Side-chain swaps in a minibinder against a Microvirga DUF465 protein

The binder covers a mostly helical surface of a DUF465 domain-containing protein from Microvirga. Hydrophobic side chains run along this surface, bordered by charged and polar ones, and a short loop joins its helical stretches.

Target sequence: MPKSPIAQQRHHSPGFYSTIREVLHTLGNIDFQNEFDLDRVDKGVPDEELKQYIKQQIRAAHQRKRQSYVDLLHELRKQRAHQSFAA

Starting design, a 94-residue minibinder: SLEDEVYAVIYNPDLSFDEAIEKLEELGEEVGGDFAEFVAELSELREKYKRGEIDLDDVIKEVKKMLKRMPKDSPAIPLMAWWLVQRISEEAQQ

In silico complex, binder last:
């Protein structure tokens, strides 16, 4: 039983591709949420200085969160490349 | 996630201001730490405003100081602060 059928690989091999695909999907979702949050703040009223400070904080948090998923994506791609060149 | 739980409160149009504050306080009790302290400070600002001890300009000033003390790794924190200021501003215009 050392080799799984190709049909079964959907759960294992697609799992690797699904993990990368899930990261890409998550990147899209956090970008969408960021745009939504910034739009909500833009429509708020009371103080322009606070508004810009809040938006700066939202953008900074978004970039840090986004960067962590970009780093994860690079690590997943690197692991796949190592598997291809492993002797 | 904490962010999702905050979003469920501050973006919920069916919650009154008081109900939303209560839910955030409950979340603070569950999470603890700097988050709980931040929520408690927001709640106190709302109460001081209701009692007439501070005005909207005072609320904005305090929120700016509070945000400078917080970690900058989540959008939920600045969004809660903005949400509080906006809700108080709406009350001031009624």
């Amino acid at each position: 039983m050392p080799k799984s059928p190709i049909a079964q690989q959907r759960h294992h091999s697609p799992g690797f591709y699904s993990t990368i695909r899930e990261v890409l999907h998550t990147l899209g979702n956090i970008d969408f949420q960021n745009e939504f949050d910034l739009d909500r703040v833009d429509k708020g009223v009371p103080d322009e200085e606070l508004k810009q400070y809040i938006k700066q904080q939202i953008r900074a948090a978004h970039q840090r969160k986004r960067q962590s998923y970009v780093d994860l994506l690079h690590e997943l791609r690197k692991q796949r490349a190592h598997q291809s060149f492993a002797a | 996630s904490l962010e999702d739980e905050v979003y469920a409160v501050i973006y919920n149009p069916d919650l009154s201001f008081d109900e939303a504050i209560e839910k955030l306080e409950e979340l603070g009790e569950e999470v603890g730490g700097d988050f709980a302290e931040f929520v408690a400070e927001l709640s106190e600002l709302r109460e001081k405003y209701k009692r007439g001890e501070i005005d909207l300009d005072d609320v904005i000033k305090e929120v700016k100081k509070m945000l400078k003390r917080m970690p900058k790794d989540s959008p939920a924190i600045p969004l809660m602060a903005w949400w509080l200021v906006q809700r108080i501003s709406e009350e001031a215009q009624q």

The binder's first helix faces Gln33, Phe36, Asp37 and Arg40 of the target. Its fourth helix lies over the target's Asp47, Glu49, Leu50 and Tyr53, and its fifth runs across the target's Val41, Ile54 and Ile58.

Nothing here is measured in a laboratory: every structure is computed, and every effect is called from a model's assessment of the interface. Each design makes a single swap in the running best, which at first is the starting design.

Design 1. The swap p.Tyr11His replaces a helix 1 tyrosine that rests against the target's Phe36 and Arg40 and hydrogen-bonds to its Asp37. Adding it to the binder should make binding much weaker, so the tyrosine stays. Histidine touches and hydrogen-bonds to Arg40 but loses Phe36 and Asp37. The smaller ring probably cannot span this patch of the target.

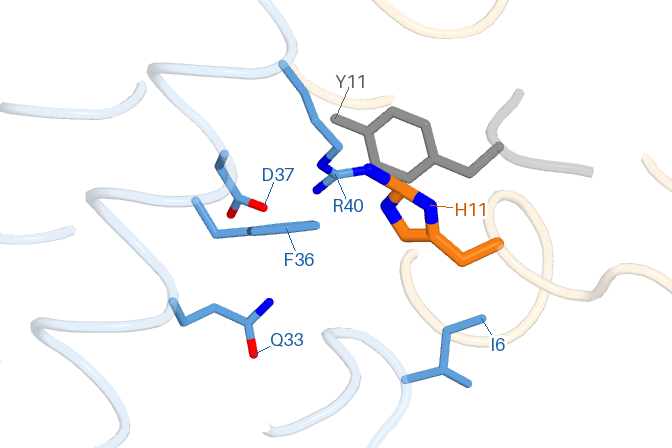
The p.Tyr11His swap near the target's Gln33, Phe36, Asp37 and Arg40, with the old side chain gray, the new one orange and target residues blue. Each close-up shows one of several predicted models, with close polar atoms joined by dashes; the text counts only contacts that most of the models share.

Design 2. In helix 5, p.Trp82Tyr changes a tryptophan that lies on the target's Val41 and Ile54. Relative to the running best, it makes a better predicted binder, and it is carried forward. Tyrosine keeps those contacts, adds the target's Val45 and Arg40, and hydrogen-bonds to that arginine. A ring tipped with a hydroxyl seems to suit a hydrophobic patch with a polar rim.

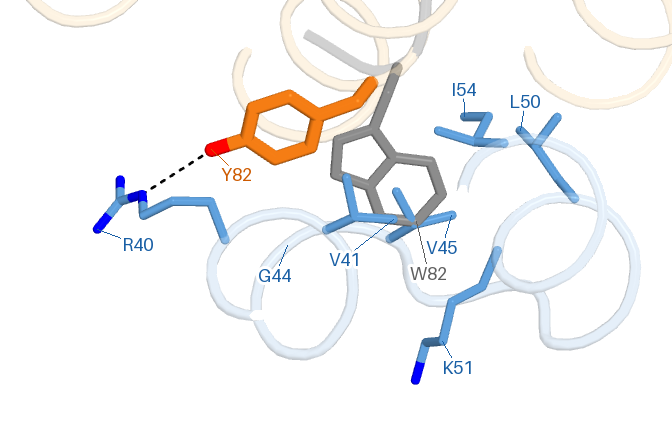
Position 82 with p.Trp82Tyr, among the target's Arg40, Val41, Val45 and Ile54.

Design 3. Near the end of helix 5, p.Ala92Glu replaces an alanine that has no lasting contact with the target. This design probably binds the same as the running best and is not kept. Glutamate also stays clear of the target, so its charge presumably has little to act on.

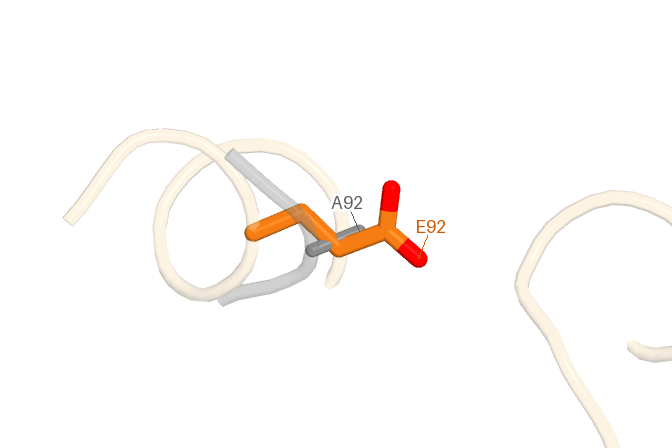
The p.Ala92Glu swap, with no target residue near enough to draw.

Design 4. The swap p.Tyr49Phe removes the hydroxyl from a helix 3 tyrosine that lies away from the interface. The variant is predicted to engage the target about as strongly as the running best, which stands. Phenylalanine makes no regular target contact either, so the hydroxyl appears to matter little here.

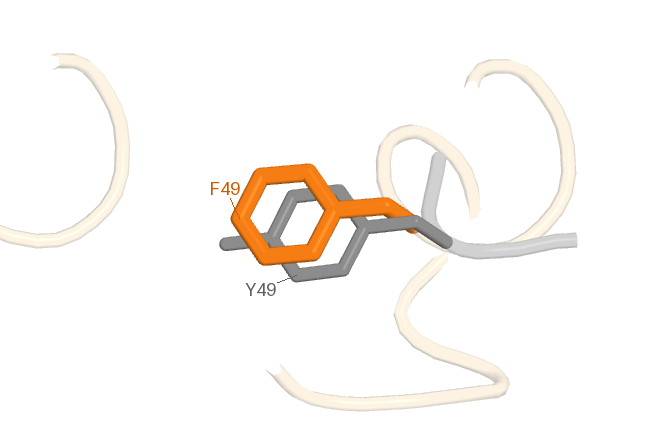
The p.Tyr49Phe swap, too far from the target for any of its residues to appear.

Design 5. Back in helix 5, p.Ala81Tyr enlarges an alanine that just grazes the target's Ile54. Predicted binding is far down against the running best, and the swap is dropped. The tyrosine finds no stable partner on the target, and contacts shift around it. The binder's Ile60, Lys72 and Pro78 lose the target's Leu50, Gln57 and Ile58 respectively, while its Val85 picks up Leu50 and its Pro75 picks up Ile58. The ring may be too bulky to fit without reseating the binder.

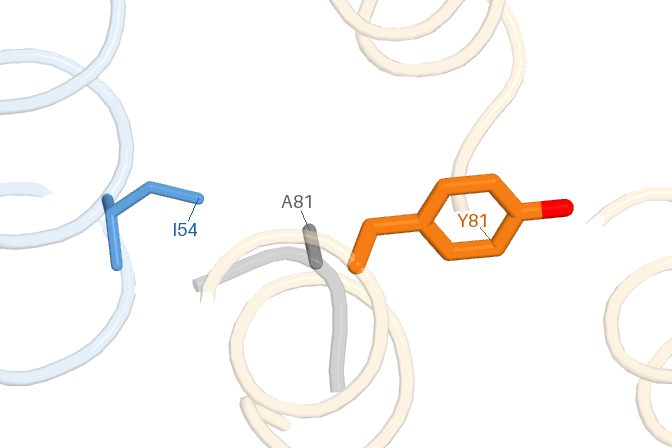
Position 81 with p.Ala81Tyr, beside the target's Ile54.

Design 6. In helix 1, p.Tyr7Arg replaces a tyrosine that leans on the target's Gln33 and hydrogen-bonds to its Asp37. Adding this swap should make binding tighter, and it joins Tyr82 in the running best. Arginine holds on to Gln33 and forms a salt bridge with Asp37. The likely gain comes from pairing opposite charges without giving up the neighboring contact.

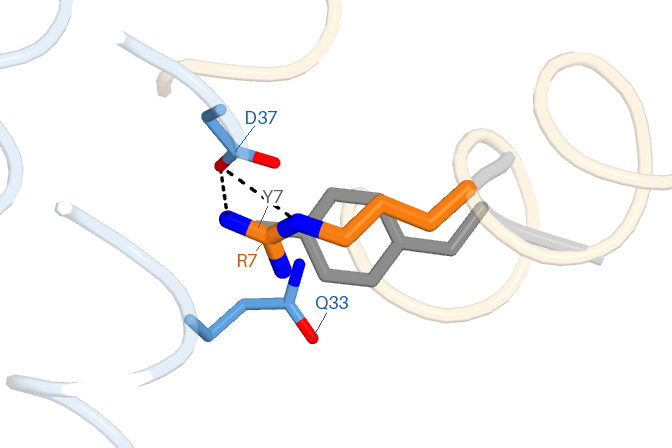
The p.Tyr7Arg swap facing the target's Gln33 and Asp37.

Design 7. The swap p.Lys72His falls in the loop between helices 4 and 5, where lysine touches the target's Gln57 and hydrogen-bonds through its backbone to the target's Arg64. The result is a roughly equivalent predicted binder, and Lys72 stays. Histidine still meets Gln57, while the backbone bond to Arg64 passes to the binder's Asp73. The loop seems able to compensate.

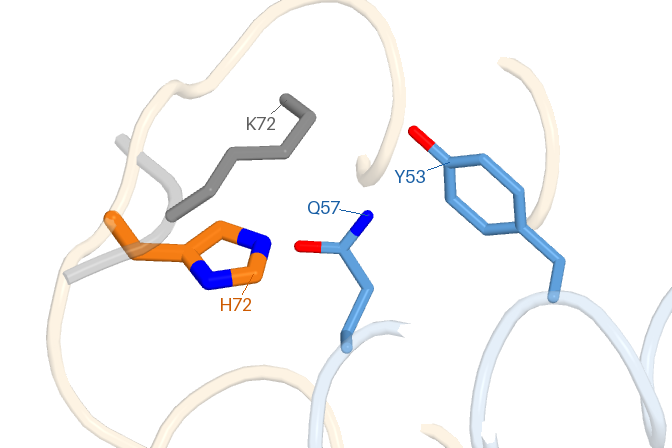
Position 72 with p.Lys72His, near the target's Tyr53 and Gln57.

Design 8. In helix 5, p.Ser89Tyr replaces a serine that sits against Pro46 in the target's loop. This design probably binds the same as the running best and is set aside. Tyrosine meets the same proline and nothing new. Aromatic rings often stack well on proline, but at this edge of the interface the extra surface apparently adds little.

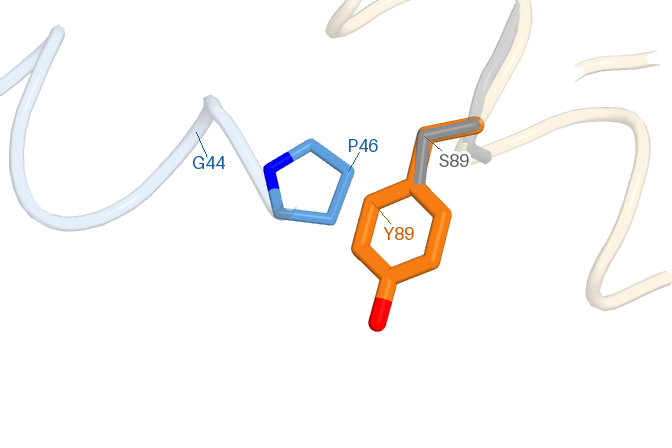
The p.Ser89Tyr swap beside the target's Gly44 and Pro46.

Design 9. The swap p.Asp73Glu lengthens an acidic loop residue that only brushes the target's Arg64. The variant is expected to engage the target about as strongly as the running best, so aspartate remains. Glutamate comes into faint contact with the target's Ala61 and Arg64, probably too faint to matter.

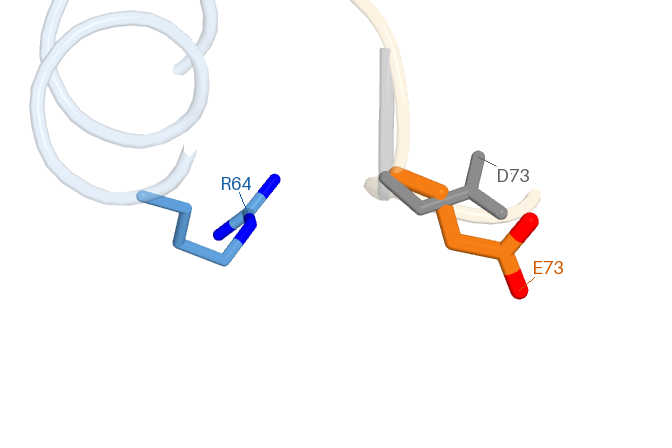
Position 73 with p.Asp73Glu, near the target's Arg64.

Design 10. In helix 5, p.Gln86Glu puts a charge on a residue that rests against the target's Gly44. Computed binding is flat against the running best, and the swap is not adopted. Glutamate keeps Gly44 and gains a salt bridge with the target's Arg40. Charged groups must shed water to pair, and that cost may cancel the benefit.

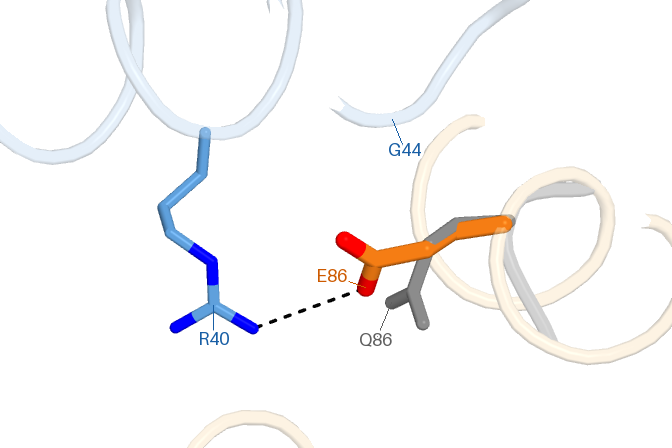
The p.Gln86Glu swap with the target's Arg40 and Gly44.

Design 11. In helix 4, p.Leu67Ile reshapes a side chain that contacts the target's Tyr53 and Ile54. Adding it should leave binding about the same, and leucine is retained. Isoleucine touches only Tyr53, but the binder's Pro78 takes up the contact with Ile54. The hydrophobic patch stays covered, which may be all that is needed.

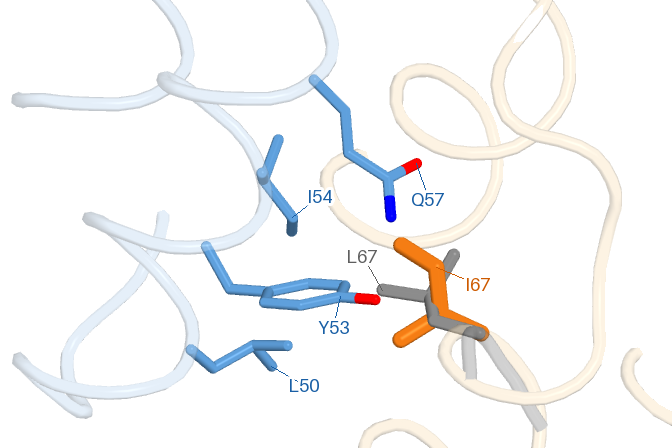
Position 67 with p.Leu67Ile, among the target's Leu50, Tyr53, Ile54 and Gln57.

Design 12. Also in helix 4, p.Lys64Met replaces a lysine that forms salt bridges with the target's Asp47 and Glu49 and lies along its Glu49 and Leu50. This makes an equivalent predicted binder, so the running best is unchanged. Methionine gives up the salt bridges, stays against Glu49 and Leu50, and reaches the target's Tyr53. Those charge pairs seem to contribute less than their appearance suggests.

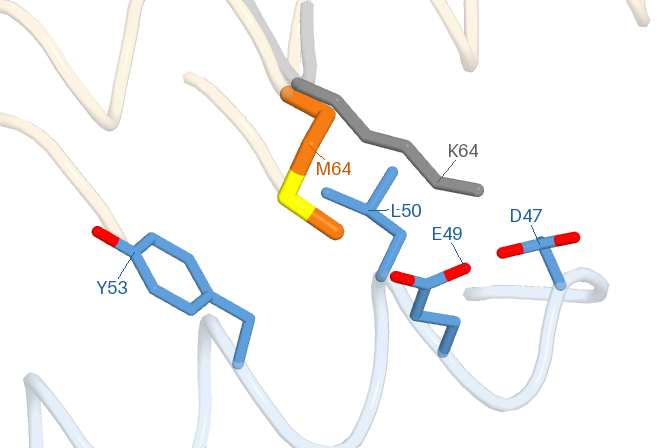
The p.Lys64Met swap with the target's Asp47, Glu49, Leu50 and Tyr53.

Design 13. The swap p.Lys72Arg returns to the loop lysine, which meets the target's Gln57 with its side chain and Arg64 with its backbone. This design probably binds the same as the running best and goes no further. Arginine preserves those interactions and adds a hydrogen bond to the target's Tyr53. Since lysine, histidine and arginine fare alike, their shared contact with Gln57 may suffice.

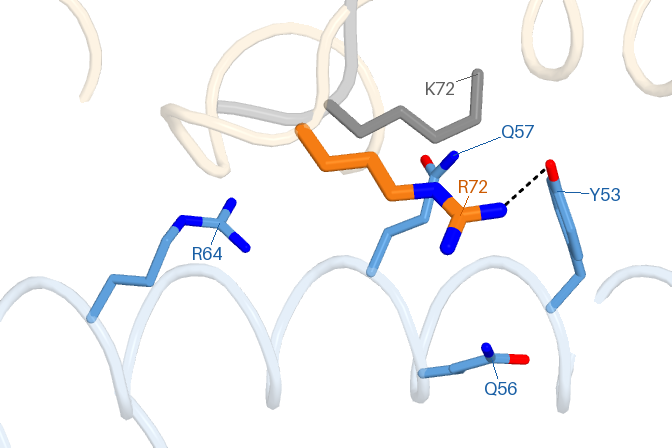
Position 72 with p.Lys72Arg, near the target's Tyr53, Gln57 and Arg64.

Design 14. In helix 5, p.Leu79Arg replaces a leucine that nestles against the target's Asp37 and Ile58. The variant is predicted to engage the target far less strongly than the running best and is discarded. Arginine forms a salt bridge with Asp37 but leaves Ile58. The binder's Tyr82 gains contacts, including the target's Leu50 and Lys51, while its Glu3, Leu67 and Lys72 lose their links to the target's Lys65, Ile54 and Arg64 respectively. A charge probably fits poorly where leucine covers hydrophobic surface, even with an acid nearby.

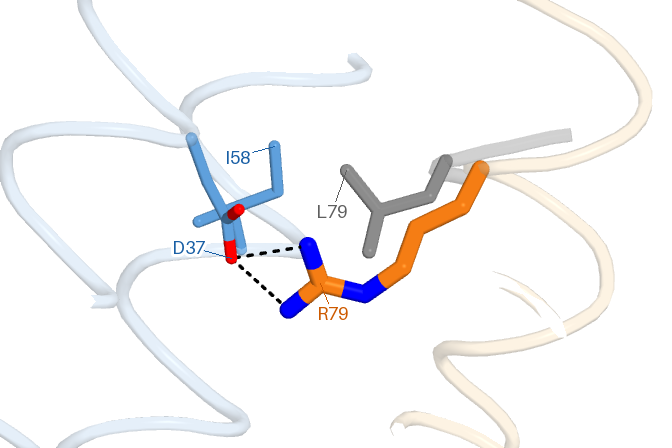
The p.Leu79Arg swap beside the target's Asp37 and Ile58.

Design 15. The swap p.Lys64Ser shortens the helix 4 lysine that reaches the target's Asp47, Glu49 and Leu50. Predicted binding is flat against the running best, which keeps its lysine. Serine retains only a glancing contact with Leu50. This sharpens the lesson of methionine: with no added packing to offset the lost salt bridges, the position itself seems to contribute little.

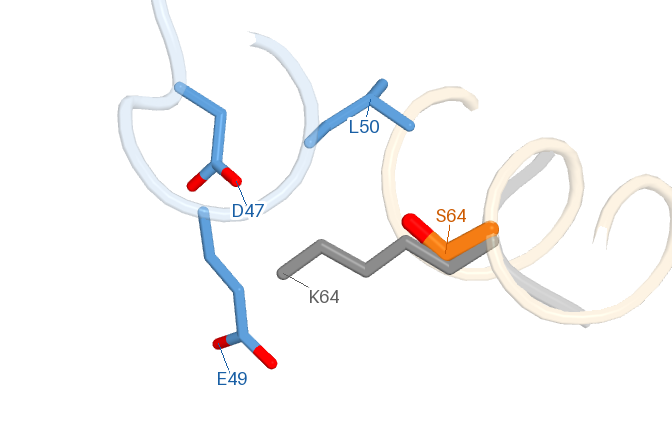
Position 64 with p.Lys64Ser, facing the target's Asp47, Glu49 and Leu50.

Design 16. In helix 1, p.Tyr11Arg revisits the tyrosine that contacts the target's Phe36 and Arg40 and hydrogen-bonds to its Asp37. Adding this swap should make little difference to binding, and it is not carried forward. Arginine keeps Phe36, forms a salt bridge with Asp37 and hydrogen-bonds to the target's Gln33. It leaves Arg40, and the binder's Tyr82 loses its hydrogen bond to that residue. Tyrosine and arginine both reach Phe36 and Asp37, while histidine does not, which suggests that this reach is what counts.

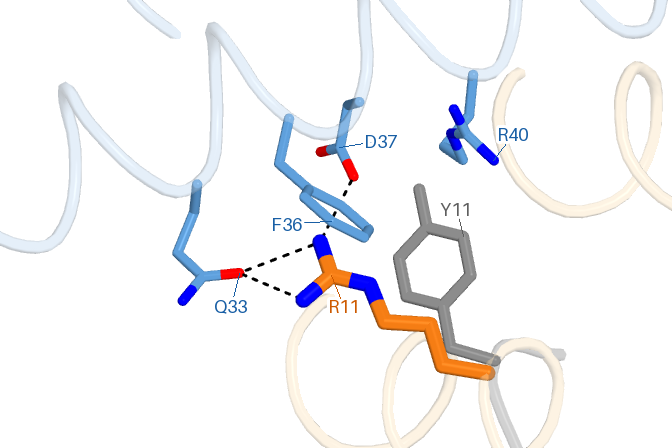
The p.Tyr11Arg swap among the target's Gln33, Phe36, Asp37 and Arg40.

Design 17. Early in helix 5, p.Pro78Ile replaces a proline that lies on the target's Gln57 and Ile58. The result is an equivalent predicted binder, and proline stays. Isoleucine keeps those contacts and adds the target's Ile54, while the binder's Asp73 forms a salt bridge with the target's Arg64. The binder's Glu3, Leu67 and Lys72 lose the same links as in design 14. Gains may balance losses, and those losses alone probably do not explain the earlier drop.

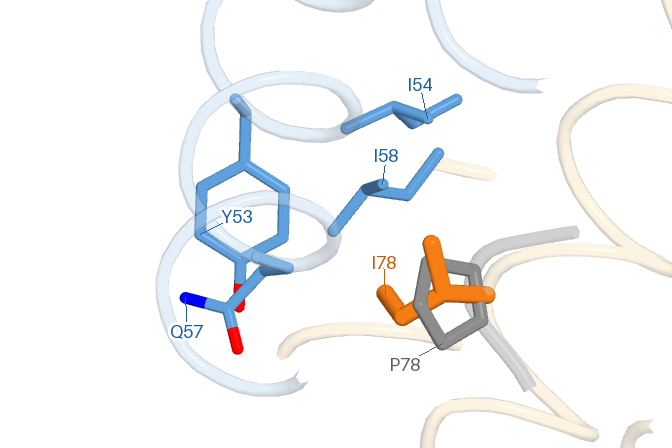
Position 78 with p.Pro78Ile, near the target's Ile54, Gln57 and Ile58.

Design 18. In helix 1, p.Arg7Lys replaces the arginine that lies against the target's Gln33 and pairs with its Asp37. This design probably binds much worse than the running best, so arginine remains. Lysine keeps the salt bridge but loses Gln33, and the binder's Glu3 now sits close to the like-charged Asp37. Positive charge alone appears insufficient. The flat groups of tyrosine and arginine both meet Gln33, and losing that contact, along with the new repulsion, may account for the drop.

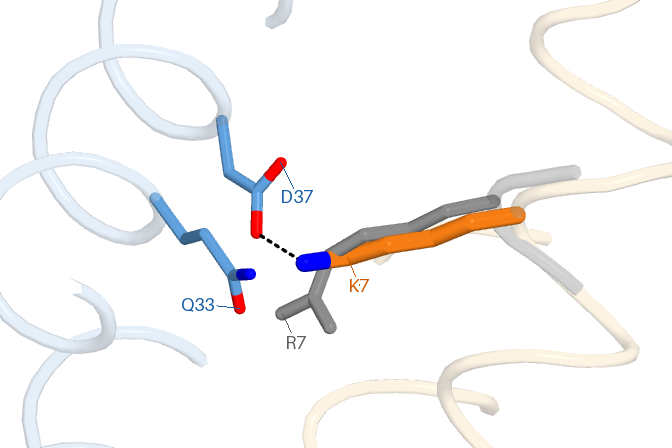
The p.Arg7Lys swap facing the target's Gln33 and Asp37.

Design 19. The swap p.Lys64Gln neutralizes the helix 4 lysine that pairs with the target's Asp47 and Glu49 and touches its Leu50. The variant is predicted to engage the target about as strongly as the running best and is not taken up. Glutamine hydrogen-bonds to Glu49 and rests against Glu49 and Leu50. As with methionine and serine, the charge seems dispensable.

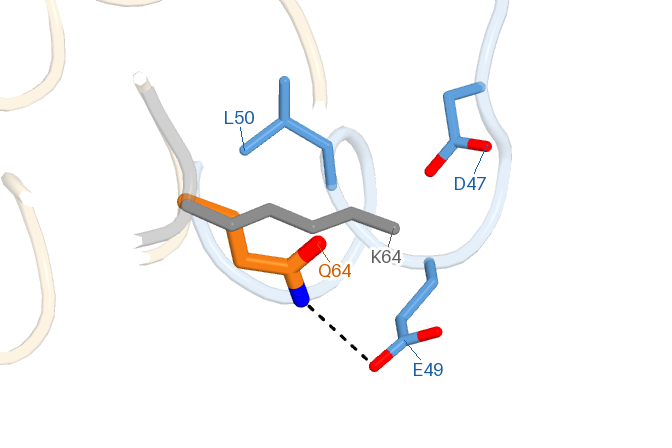
Position 64 with p.Lys64Gln, beside the target's Asp47, Glu49 and Leu50.

The best design overall carries p.Trp82Tyr and p.Tyr7Arg. It is predicted to bind far better than the starting design, and its interface is modelled with confidence.

Final design: SLEDEVRAVIYNPDLSFDEAIEKLEELGEEVGGDFAEFVAELSELREKYKRGEIDLDDVIKEVKKMLKRMPKDSPAIPLMAYWLVQRISEEAQQ

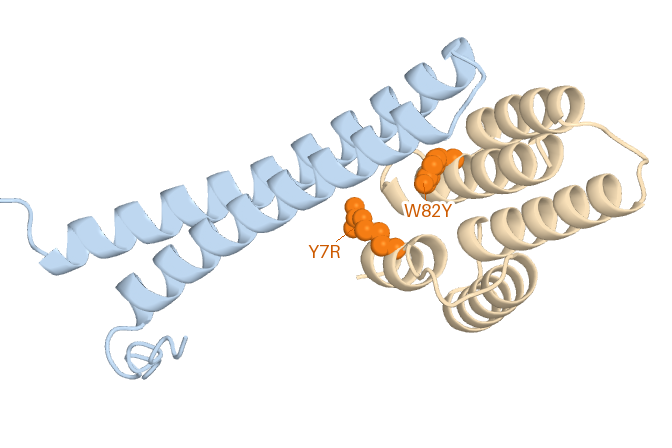
The whole final complex, with the target pale blue, the binder pale orange and the side chains that differ from the start as orange spheres.

Against this target, the predictions favor a binder whose interface rests on positions 7 and 11 in helix 1 and 79 and 82 in helix 5. At 7 they favor arginine, which pairs with the target's Asp37 while touching its Gln33. At 11 they favor a long side chain, tyrosine or arginine, that reaches the target's Phe36 and Asp37. Position 79 is best left as a hydrophobic leucine over the target's Ile58. At 82, tyrosine covers the target's Val41, Val45 and Ile54 and bonds to its Arg40, and next door a small alanine suits 81.

The predictions tolerate isoleucine at binder positions 67 and 78, and are largely indifferent to the swaps tried at 49, 64, 72, 73, 86, 89 and 92. They argue against lysine at 7, histidine at 11, arginine at 79 and a bulky ring at 81. A new salt bridge is no guarantee of better predicted binding: the one favored here also preserves the packing beside it.